The target is a cupin domain-containing protein.

Target sequence: MFVMNEEGKKFDLKEGIHSTIKGFGGGLMAVENKFEEGAVAPDHKHVHEQIAYIVSGEFEFSLNGEKRLLKAGDSLYAASQEEHGCVCIKAGTVLDVFSPQREDFLQR

Starting nanobody (VHH), numbered sequentially along the chain: QVQLQESGGGLVQSGGSLRLSCAASRNISSFVFMGWYRQAPGNQRELVASITDGGIIRYVDSVKGRFTISRDIAENTVYLQMNSLNPEDTAVYYCKGTLVGGGDAFSYWGKGTQVTVSS

Predicted structure:
């Protein structure tokens, strides 16, 4: 499955967070999340393992209550049911990878 | 219910200073994000400075070294100290705060305070 830059299912995850599904196949899903400055993904948890990779911008990420500044090239791994969230400090893009795929995103 | 009220704007000459205050009707440590924004006529509202619940501060490049954001938890107030003002800083300045509840984020804005910098 090729997904070119202008392709992929789009939806707004939250106010100021614009999502594009960049690939999926049951066991994996990649989602590109473009954040506006000040946009918030509240702390939440899910069964899916997740890697968040910072493509650009600056974000305060929370993982189990510990907060850190992440910039381009930084990443986070969240295990199944680990609580996580973020605040966008400087507008940018986060690549989120889930295992297994987020079925709820396919139905959006 | 949640209210943000800006004060401290006014007319100042180039090179002068102003301190803006944003008084909150709620404990400001409850906001995951607080920021000062500004809007000049004909432009979009843009971030100037922000502070997160974790204490991470950001300034846009055009105000770095001149502006300082700070919080006073006891006074439930966020400040923007603006030094070395120039005419390009002329705008309406808005305070924003973001709360989290029920799995969602909610942003609140003040009504704004005018800052005018004369040559």
């Amino acid at each position: 499955m090729f997904v070119m830059n202008e392709e992929g299912k789009k939806f707004d995850l939250k106010e100021g967070i614009h999502s594009t599904i960049k690939g999926f196949g049951g066991g994996l899903m990649a989602v590109e999340n473009k954040f506006e400055e000040g946009a918030v993904a509240p702390d939440h948890k899910h069964v899916h393992e997740q890697i968040a990779y910072i493509v650009s911008g600056e974000f305060e990420f929370s993982l189990n209550g510990e907060k850190r500044l992440l910039k381009a090239g930084d990443s986070l791994y969240a295990a199944s049911q680990e609580e996580h969230g973020c605040v966008c400090i400087k507008a940018g893009t986060v690549l989120d990878v889930f295992s297994p795929q987020r079925e709820d995103f396919l139905q959006r | 219910q949640v209210q943000l009220q800006e004060s401290g704007g006014g007319l100042v000459q180039s090179g002068g200073s102003l301190r803006l205050s944003c008084a909150a009707s709620r404990n400001i440590s409850s906001f995951v994000f607080m920021g000062w924004y500004r809007q000049a006529p004909g432009n979009q509202r843009e971030l100037v400075a922000s502070i997160t619940d974790g204490g991470i501060i950001r300034y846009v490049d055009s105000v770095k070294g001149r502006f300082t954001i700070s919080r006073d938890i006891a006074e439930n107030t966020v400040y923007l100290q603006m030094n070395s003002l120039n005419p390009e800083d002329t705008a309406v300045y808005y305070c924003k705060g973001t709360l989290v509840g029920g799995g969602d984020a909610f942003s609140y804005w003040g009504k704004g305070t005018q800052v005018t910098v004369s040559s």

All structures and outcomes here are computed predictions, and none is an experimental measurement.

## Candidate 1

Our model estimates that T52Y, I56G and D104F together greatly diminish binding. In the starting binder's CDR2, Thr52 hydrogen-bonds to target Glu60 and lies against target Ile89, while Ile56 covers both of these and target Leu69. In CDR3, Asp104 forms a salt bridge with target Lys14.

The variant cannot be placed reliably, so its contacts are unknown. Tyrosine may crowd the site, glycine gives up a hydrophobic side chain and phenylalanine cannot form a salt bridge, but their effects cannot be separated. The starting design remains the current lead.

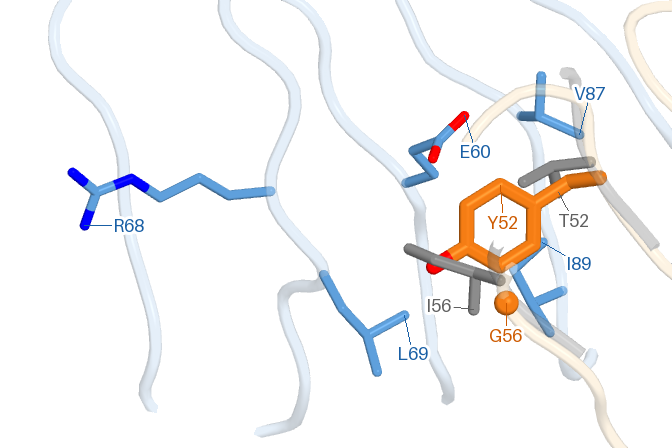
T52Y and I56G near target Glu60, Leu69 and Ile89, with old side chains in gray, new ones in orange and target residues in blue. These views use one predicted model apiece and draw its polar contacts as dashes; the text goes by what most predictions agree on, which may be fewer bonds.

## Candidate 2

The predicted verdict on T52I is reduced binding. Isoleucine still rests against target Glu60 and Ile89, but lacks the hydroxyl that bonded to the glutamate. The binder's Gly54 backbone and Ile56 also lose hold of that glutamate, and a new hydrogen bond from binder Ser107 to target Glu15 does not make up the difference. Thr52 probably helps seat the whole loop, and it stays.

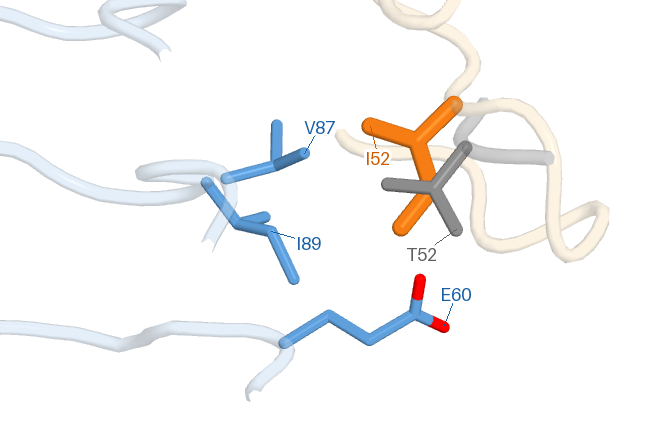
T52I beside target Glu60, Val87 and Ile89.

## Candidate 3

With S50V, G54H and R58D, the binder is predicted to hold the target far less tightly. In the current lead's CDR2, Ser50 only grazes target Ile89, and the Gly54 backbone bonds to target Glu60. Binder Arg58 does more: it pairs with target Glu37, bonds to the backbone of target Ile89 and lies along target Lys90.

No dependable pose emerges. An aspartate facing target Glu37 could be repelled, though the other changes may contribute. None is kept.

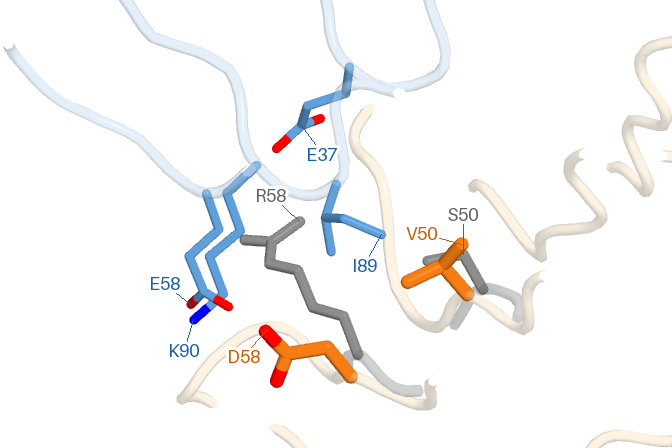
R58D and S50V with target Glu37, Glu58, Ile89 and Lys90.

## Candidate 4

According to the structural model, D53A, T98L and G103Y sharply decrease binding. Beforehand, binder Asp53 forms a salt bridge with target Lys67, Thr98 touches target Val40, and the Gly103 backbone bonds to target Lys14. Alanine removes the charge, and the two larger residues may disturb CDR3. The new complex is too uncertain to check either idea, and the current lead stands.

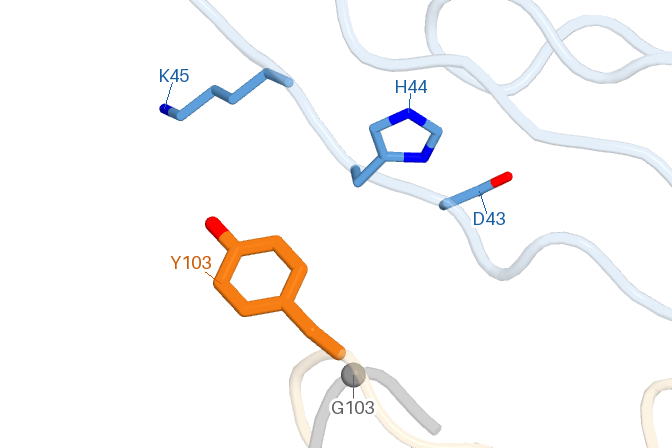
G103Y with target Asp43, His44 and Lys45.

## Candidate 5

As for F33M, G54Y and R58N, predicted binding is essentially unaffected. In CDR1, Met33 keeps the phenylalanine's contact with target Val87 and trades target Gly38 for Ile89. Binder Tyr54 replaces a backbone hydrogen bond with packing against target Glu60 and Lys67. Binder Asn58 makes a hydrogen bond to target Glu37 in place of the salt bridge and preserves the bond to the target's Ile89 backbone.

Elsewhere, binder Thr98 leaves target Val40, and like charges draw close: binder Asp53 to target Glu60, and binder Lys64 to target Lys90. Gains and losses plausibly cancel, and the changes are not carried forward.

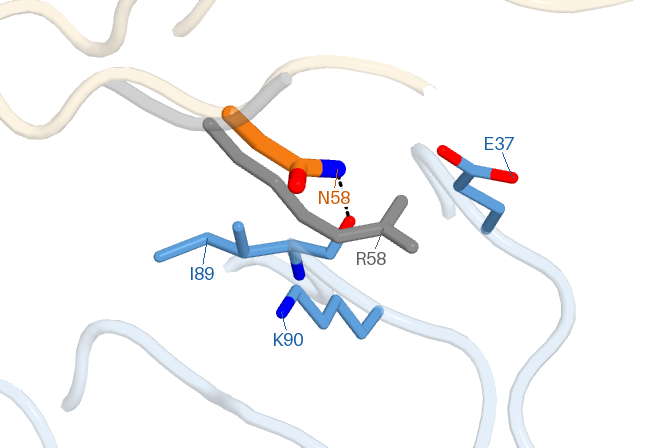
R58N beside target Glu37, Ile89 and Lys90.

## Candidate 6

The sequence containing F33Y is predicted to bind more tightly. The ring keeps its place on target Gly38 and Val87, and the added hydroxyl bonds to target Glu37. The binder's framework Tyr37 now also touches and hydrogen-bonds to this glutamate, while binder Arg58 loses its salt bridge to it.

The likely benefit is that the carboxylate gains hydrogen-bond donors at no cost in aromatic packing. This candidate becomes the current lead.

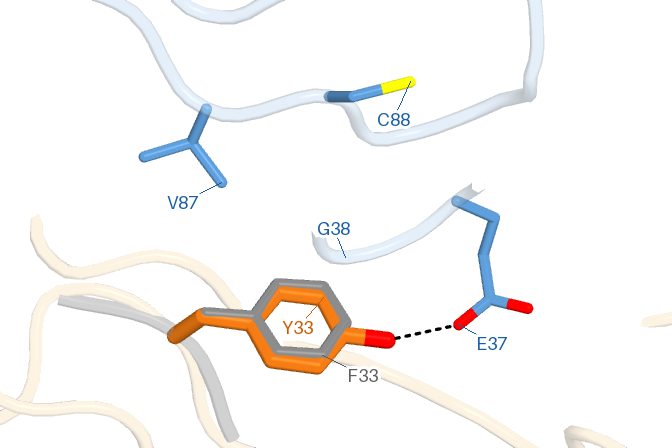
F33Y among target Glu37, Gly38, Val87 and Cys88.

## Candidate 7

Our model estimates that R58Y diminishes binding. Tyrosine lies against target Ile89 and Lys90 as arginine did, but misses the hydrogen bond to the isoleucine's backbone. Binder Tyr33 and Tyr37 also lose their bonds to target Glu37. Packing alone seems insufficient here, which fits the tolerated Asn58 variant, where the backbone bond survived. Arg58 is retained.

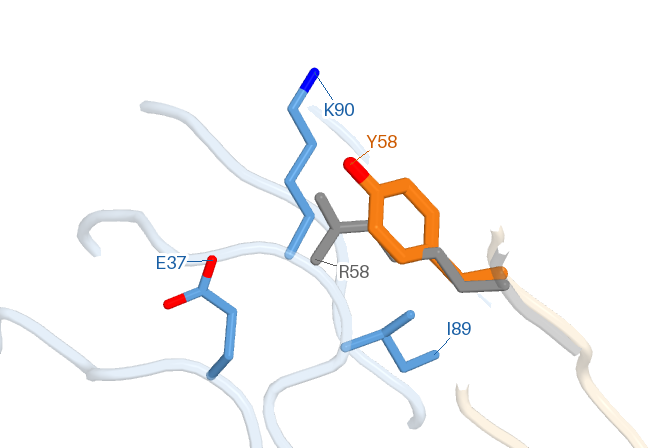
R58Y next to target Glu37, Ile89 and Lys90.

## Candidate 8

The computed verdict on Y33L, D53Y and A105G is greatly reduced binding. These changes remove the binder's ring and hydroxyl near target Val87 and Glu37, the charge that pairs with target Lys67, and the methyl group resting on target Val40. The model finds no trustworthy arrangement, so the loss cannot be assigned to any one of them. The current lead is unchanged.

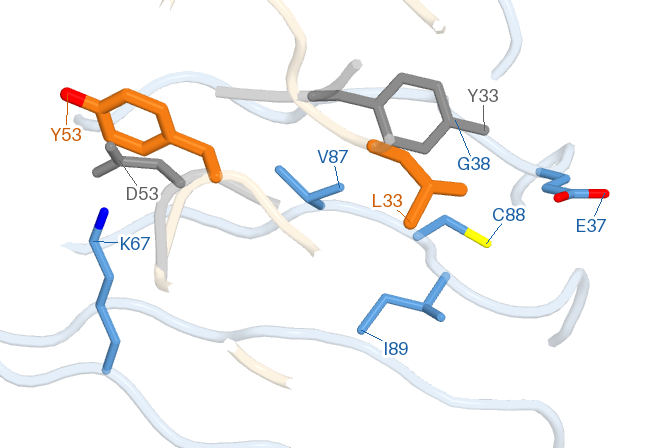
Y33L and D53Y with target Glu37, Gly38, Lys67 and Val87.

## Candidate 9

With V32K, D104E and A105P, the modelled binder appears to grip the target more tightly. In CDR1, Lys32 keeps valine's contact with target Val40, gives up target Val87 and reaches target Asp43 to form a salt bridge, despite nearing the positive target Lys67. In CDR3, the longer Glu104 retains the salt bridge to target Lys14 and adds packing against it. Binder Pro105 touches target Lys14 and Pro42, whereas alanine touched target Val40. Binder Thr52 also picks up target Val87.

The new charge pair, closer packing and a stiffer CDR3 could each help, but none is tested alone. All three changes join F33Y in the current lead.

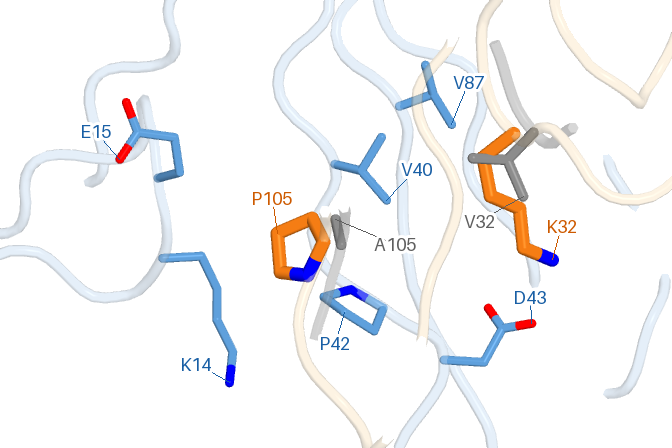
V32K and A105P with target Lys14, Val40, Pro42 and Asp43.

## Candidate 10

According to the structural model, G54E severely decreases binding. The glycine's backbone bond to target Glu60 disappears, and the glutamate finds no lasting partner. The binder shifts, separating its Lys32 from target Asp43 and costing Tyr37 its bond to target Glu37 and Thr52 its packing on target Glu60. Repulsion is a reasonable inference, since the new acid is introduced beside both binder Asp53 and target Glu60. Gly54 stays.

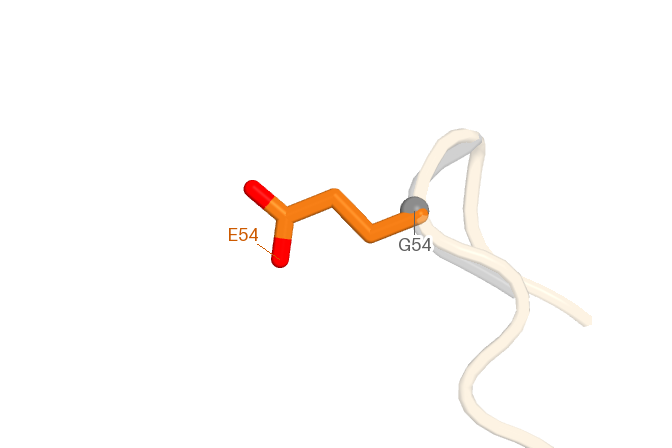
G54E, with the old binder laid onto the new pose and no target residue close enough to draw.

## Candidate 11

In the case of G102R, computed binding is about the same. Neither glycine nor arginine at this CDR3 position makes a persistent contact with the target, so the added charge apparently has nothing to work with. The change is not adopted.

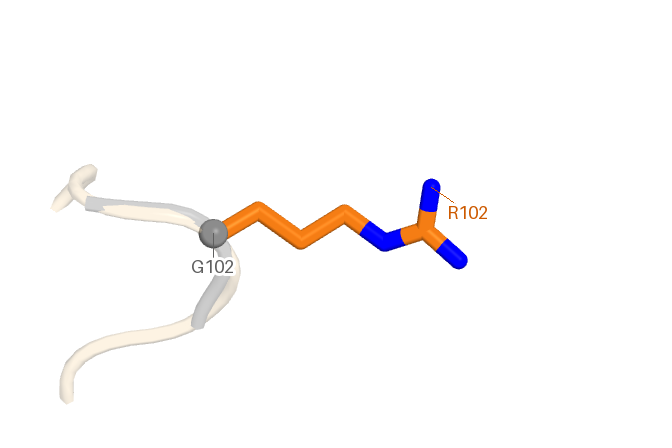
G102R, with no target residue near enough to be shown.

## Candidate 12

The sequence containing Y33P is expected to bind far more loosely. In the current lead, Tyr33 sits on target Gly38 and Val87, although its hydrogen bond to target Glu37 is no longer evident. Proline touches target Val40 and Val87 instead. That modest exchange hardly explains so large a drop; losing the broad ring or constraining the backbone may be responsible. Tyr33 is kept.

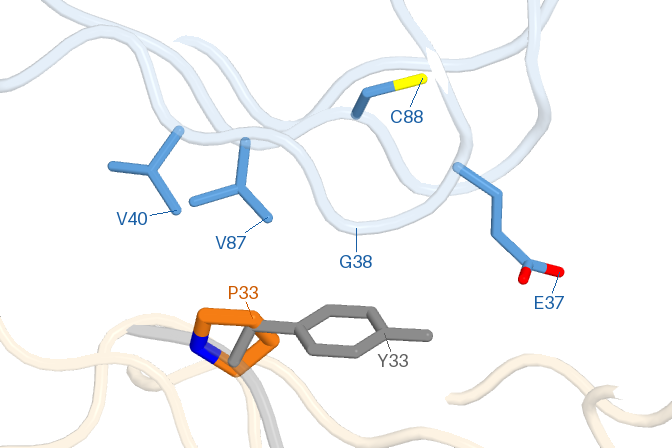
Y33P among target Glu37, Gly38, Val40 and Val87.

## Candidate 13

Our model estimates that Y33Q, T52I and G54W together weaken binding greatly. The binder gives up its ring on target Gly38 and Val87 and its hydroxyl bond to target Glu60, and adds bulk where the Gly54 backbone met that same glutamate. The new contacts cannot be read with confidence. T52I was unfavorable alone in an earlier background, making it one suspect, and the set is dropped.

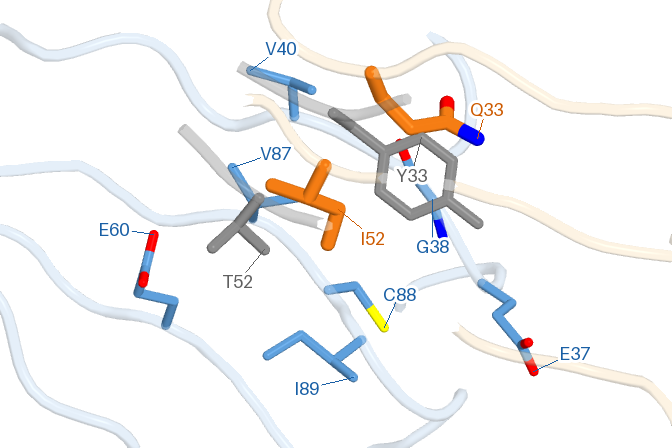
T52I and Y33Q with target Glu37, Gly38, Glu60, Val87 and Ile89.

## Candidate 14

The predicted verdict on Y33L, V100R and P105G is much weaker binding. Binder Leu33 still touches target Gly38 and Val87. Arg100 trades valine's packing on target Pro42 for a salt bridge and a backbone-to-backbone bond with target Asp43, but approaches target Lys67. Gly105 loses proline's hold on target Lys14 and Pro42.

The binder moves, bringing its Lys32 to target Ser62, Gly85 and Cys86, while its framework loses the Tyr37 bond and Leu47 packing at target Glu37. An attractive new salt bridge can evidently accompany a poorer overall fit. The current lead stands.

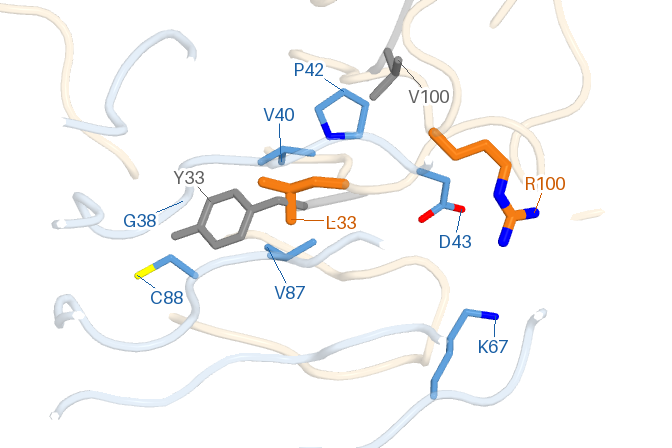
Y33L and V100R with target Gly38, Pro42, Asp43, Lys67 and Val87.

## Candidate 15

With F106Y, the binder is predicted to bind about as tightly as before. Its Phe106 has no stable target contact, and tyrosine merely brushes target Glu15. This CDR3 position seems too peripheral for a hydroxyl to matter, and the change is left out.

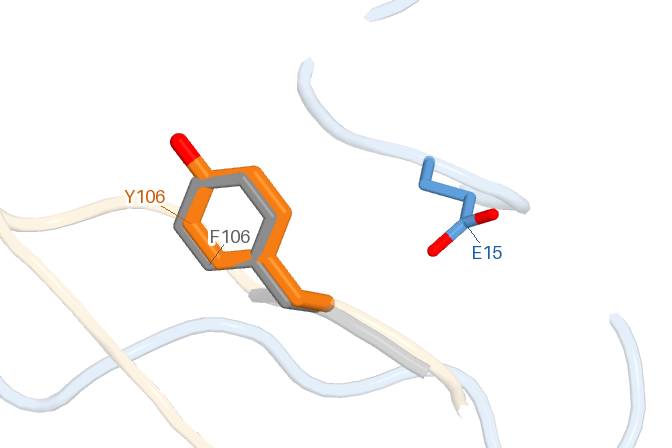
F106Y near target Glu15.

## Candidate 16

According to the structural model, Y33F, R58K and T98D decrease binding steeply. No reliable pose is available, leaving only the old contacts as a guide. Binder Phe33 undoes an earlier favorable change, Lys58 may not reproduce arginine's bond to the backbone of target Ile89, and Asp98 puts a charge where threonine met the hydrophobic target Val40. Any of these could contribute, and none is kept.

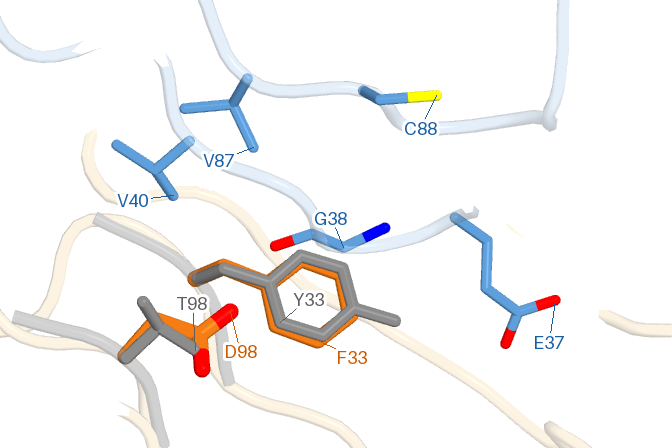
Y33F and T98D, laid onto the earlier design's pose, with target Glu37, Gly38, Val40 and Val87.

## Candidate 17

With D53Y, R58T and E104K, predicted binding suffers heavily. Binder Asp53 lies near the like-charged target Glu60, but replacing it also sacrifices the salt bridge to target Lys67. Thr58 may be too short to reach the backbone of target Ile89, and Lys104 reverses the charge that paired with target Lys14. These remain inferences because the variant's placement is uncertain. The current lead is retained.

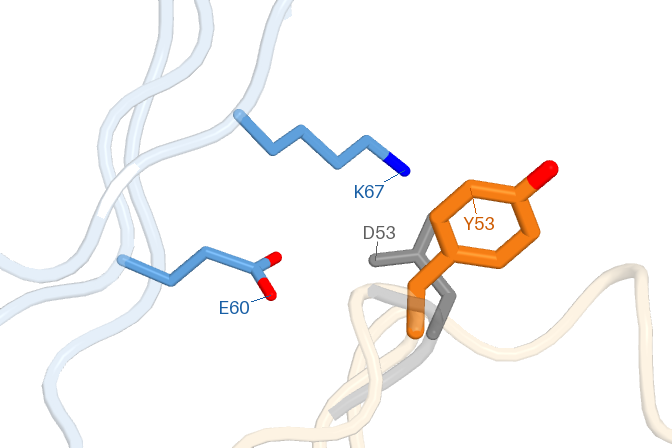
D53Y, laid onto the earlier design's pose, beside target Glu60 and Lys67.

## Candidate 18

The sequence containing G54W is computed to bind with roughly unchanged strength. Tryptophan exchanges glycine's backbone bond for packing across target Glu60, Lys67 and Arg68. Meanwhile, binder Lys32 loses its salt bridge to target Asp43, Thr52 leaves target Val87, and Ile56 leaves target Glu60. The added surface seems only to offset those losses, so Gly54 stays. Tolerance of so large a residue suggests that charge, more than size, was the trouble with G54E.

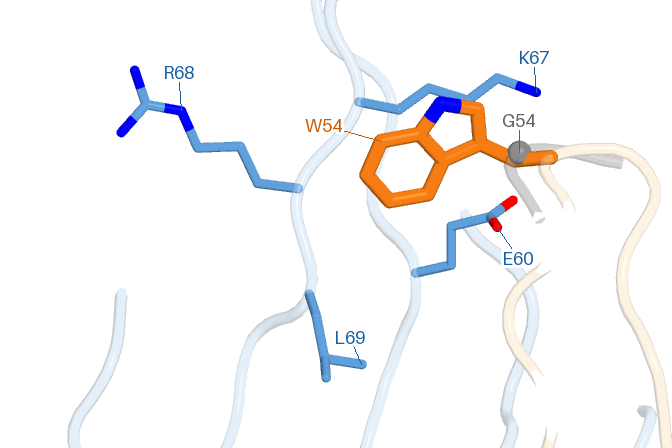
G54W against target Glu60, Lys67, Arg68 and Leu69.

## The final design

The best design is candidate 9, which carries V32K, F33Y, D104E and A105P. It has a confidently modelled interface and is predicted to bind far better than the start.

Final sequence: QVQLQESGGGLVQSGGSLRLSCAASRNISSFKYMGWYRQAPGNQRELVASITDGGIIRYVDSVKGRFTISRDIAENTVYLQMNSLNPEDTAVYYCKGTLVGGGEPFSYWGKGTQVTVSS

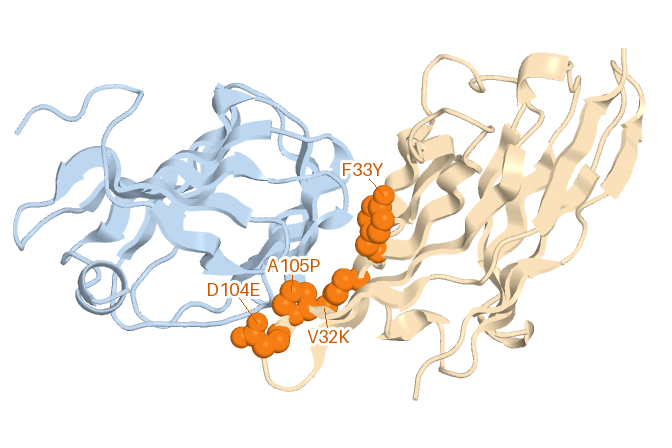
The whole final complex, with the target in pale blue, the binder in pale orange and the side chains that differ from the start as orange spheres.

## What this target wants

The predictions favor a binder that covers the target's exposed strand residues Val40, Val87 and Ile89 while supplying polar partners to the charges around them. Single changes give the clearest evidence. They support tyrosine at binder position 33, over target Gly38 and Val87, and a small hydroxyl-bearing threonine at 52 for target Glu60. At binder position 58 they favor a donor such as arginine that can bond to the backbone of target Ile89. Binder Ile56 adds hydrophobic cover, and framework Tyr37 and Leu47 meet target Glu37.

The favored salt bridges run from binder Lys32 to target Asp43, from Asp53 to target Lys67, and from Glu104 to target Lys14. Binder Thr98, Val100 and Pro105 supply packing around target Val40 and Pro42. These positions were changed only in groups, so their individual value is less certain.

The predictions argue against an acid at binder position 54, proline at 33, and replacements at 52 or 58 that keep the packing but lose the hydrogen bond. Aromatic bulk at 54, arginine at 102 and tyrosine at 106 are tolerated but bring no predicted gain.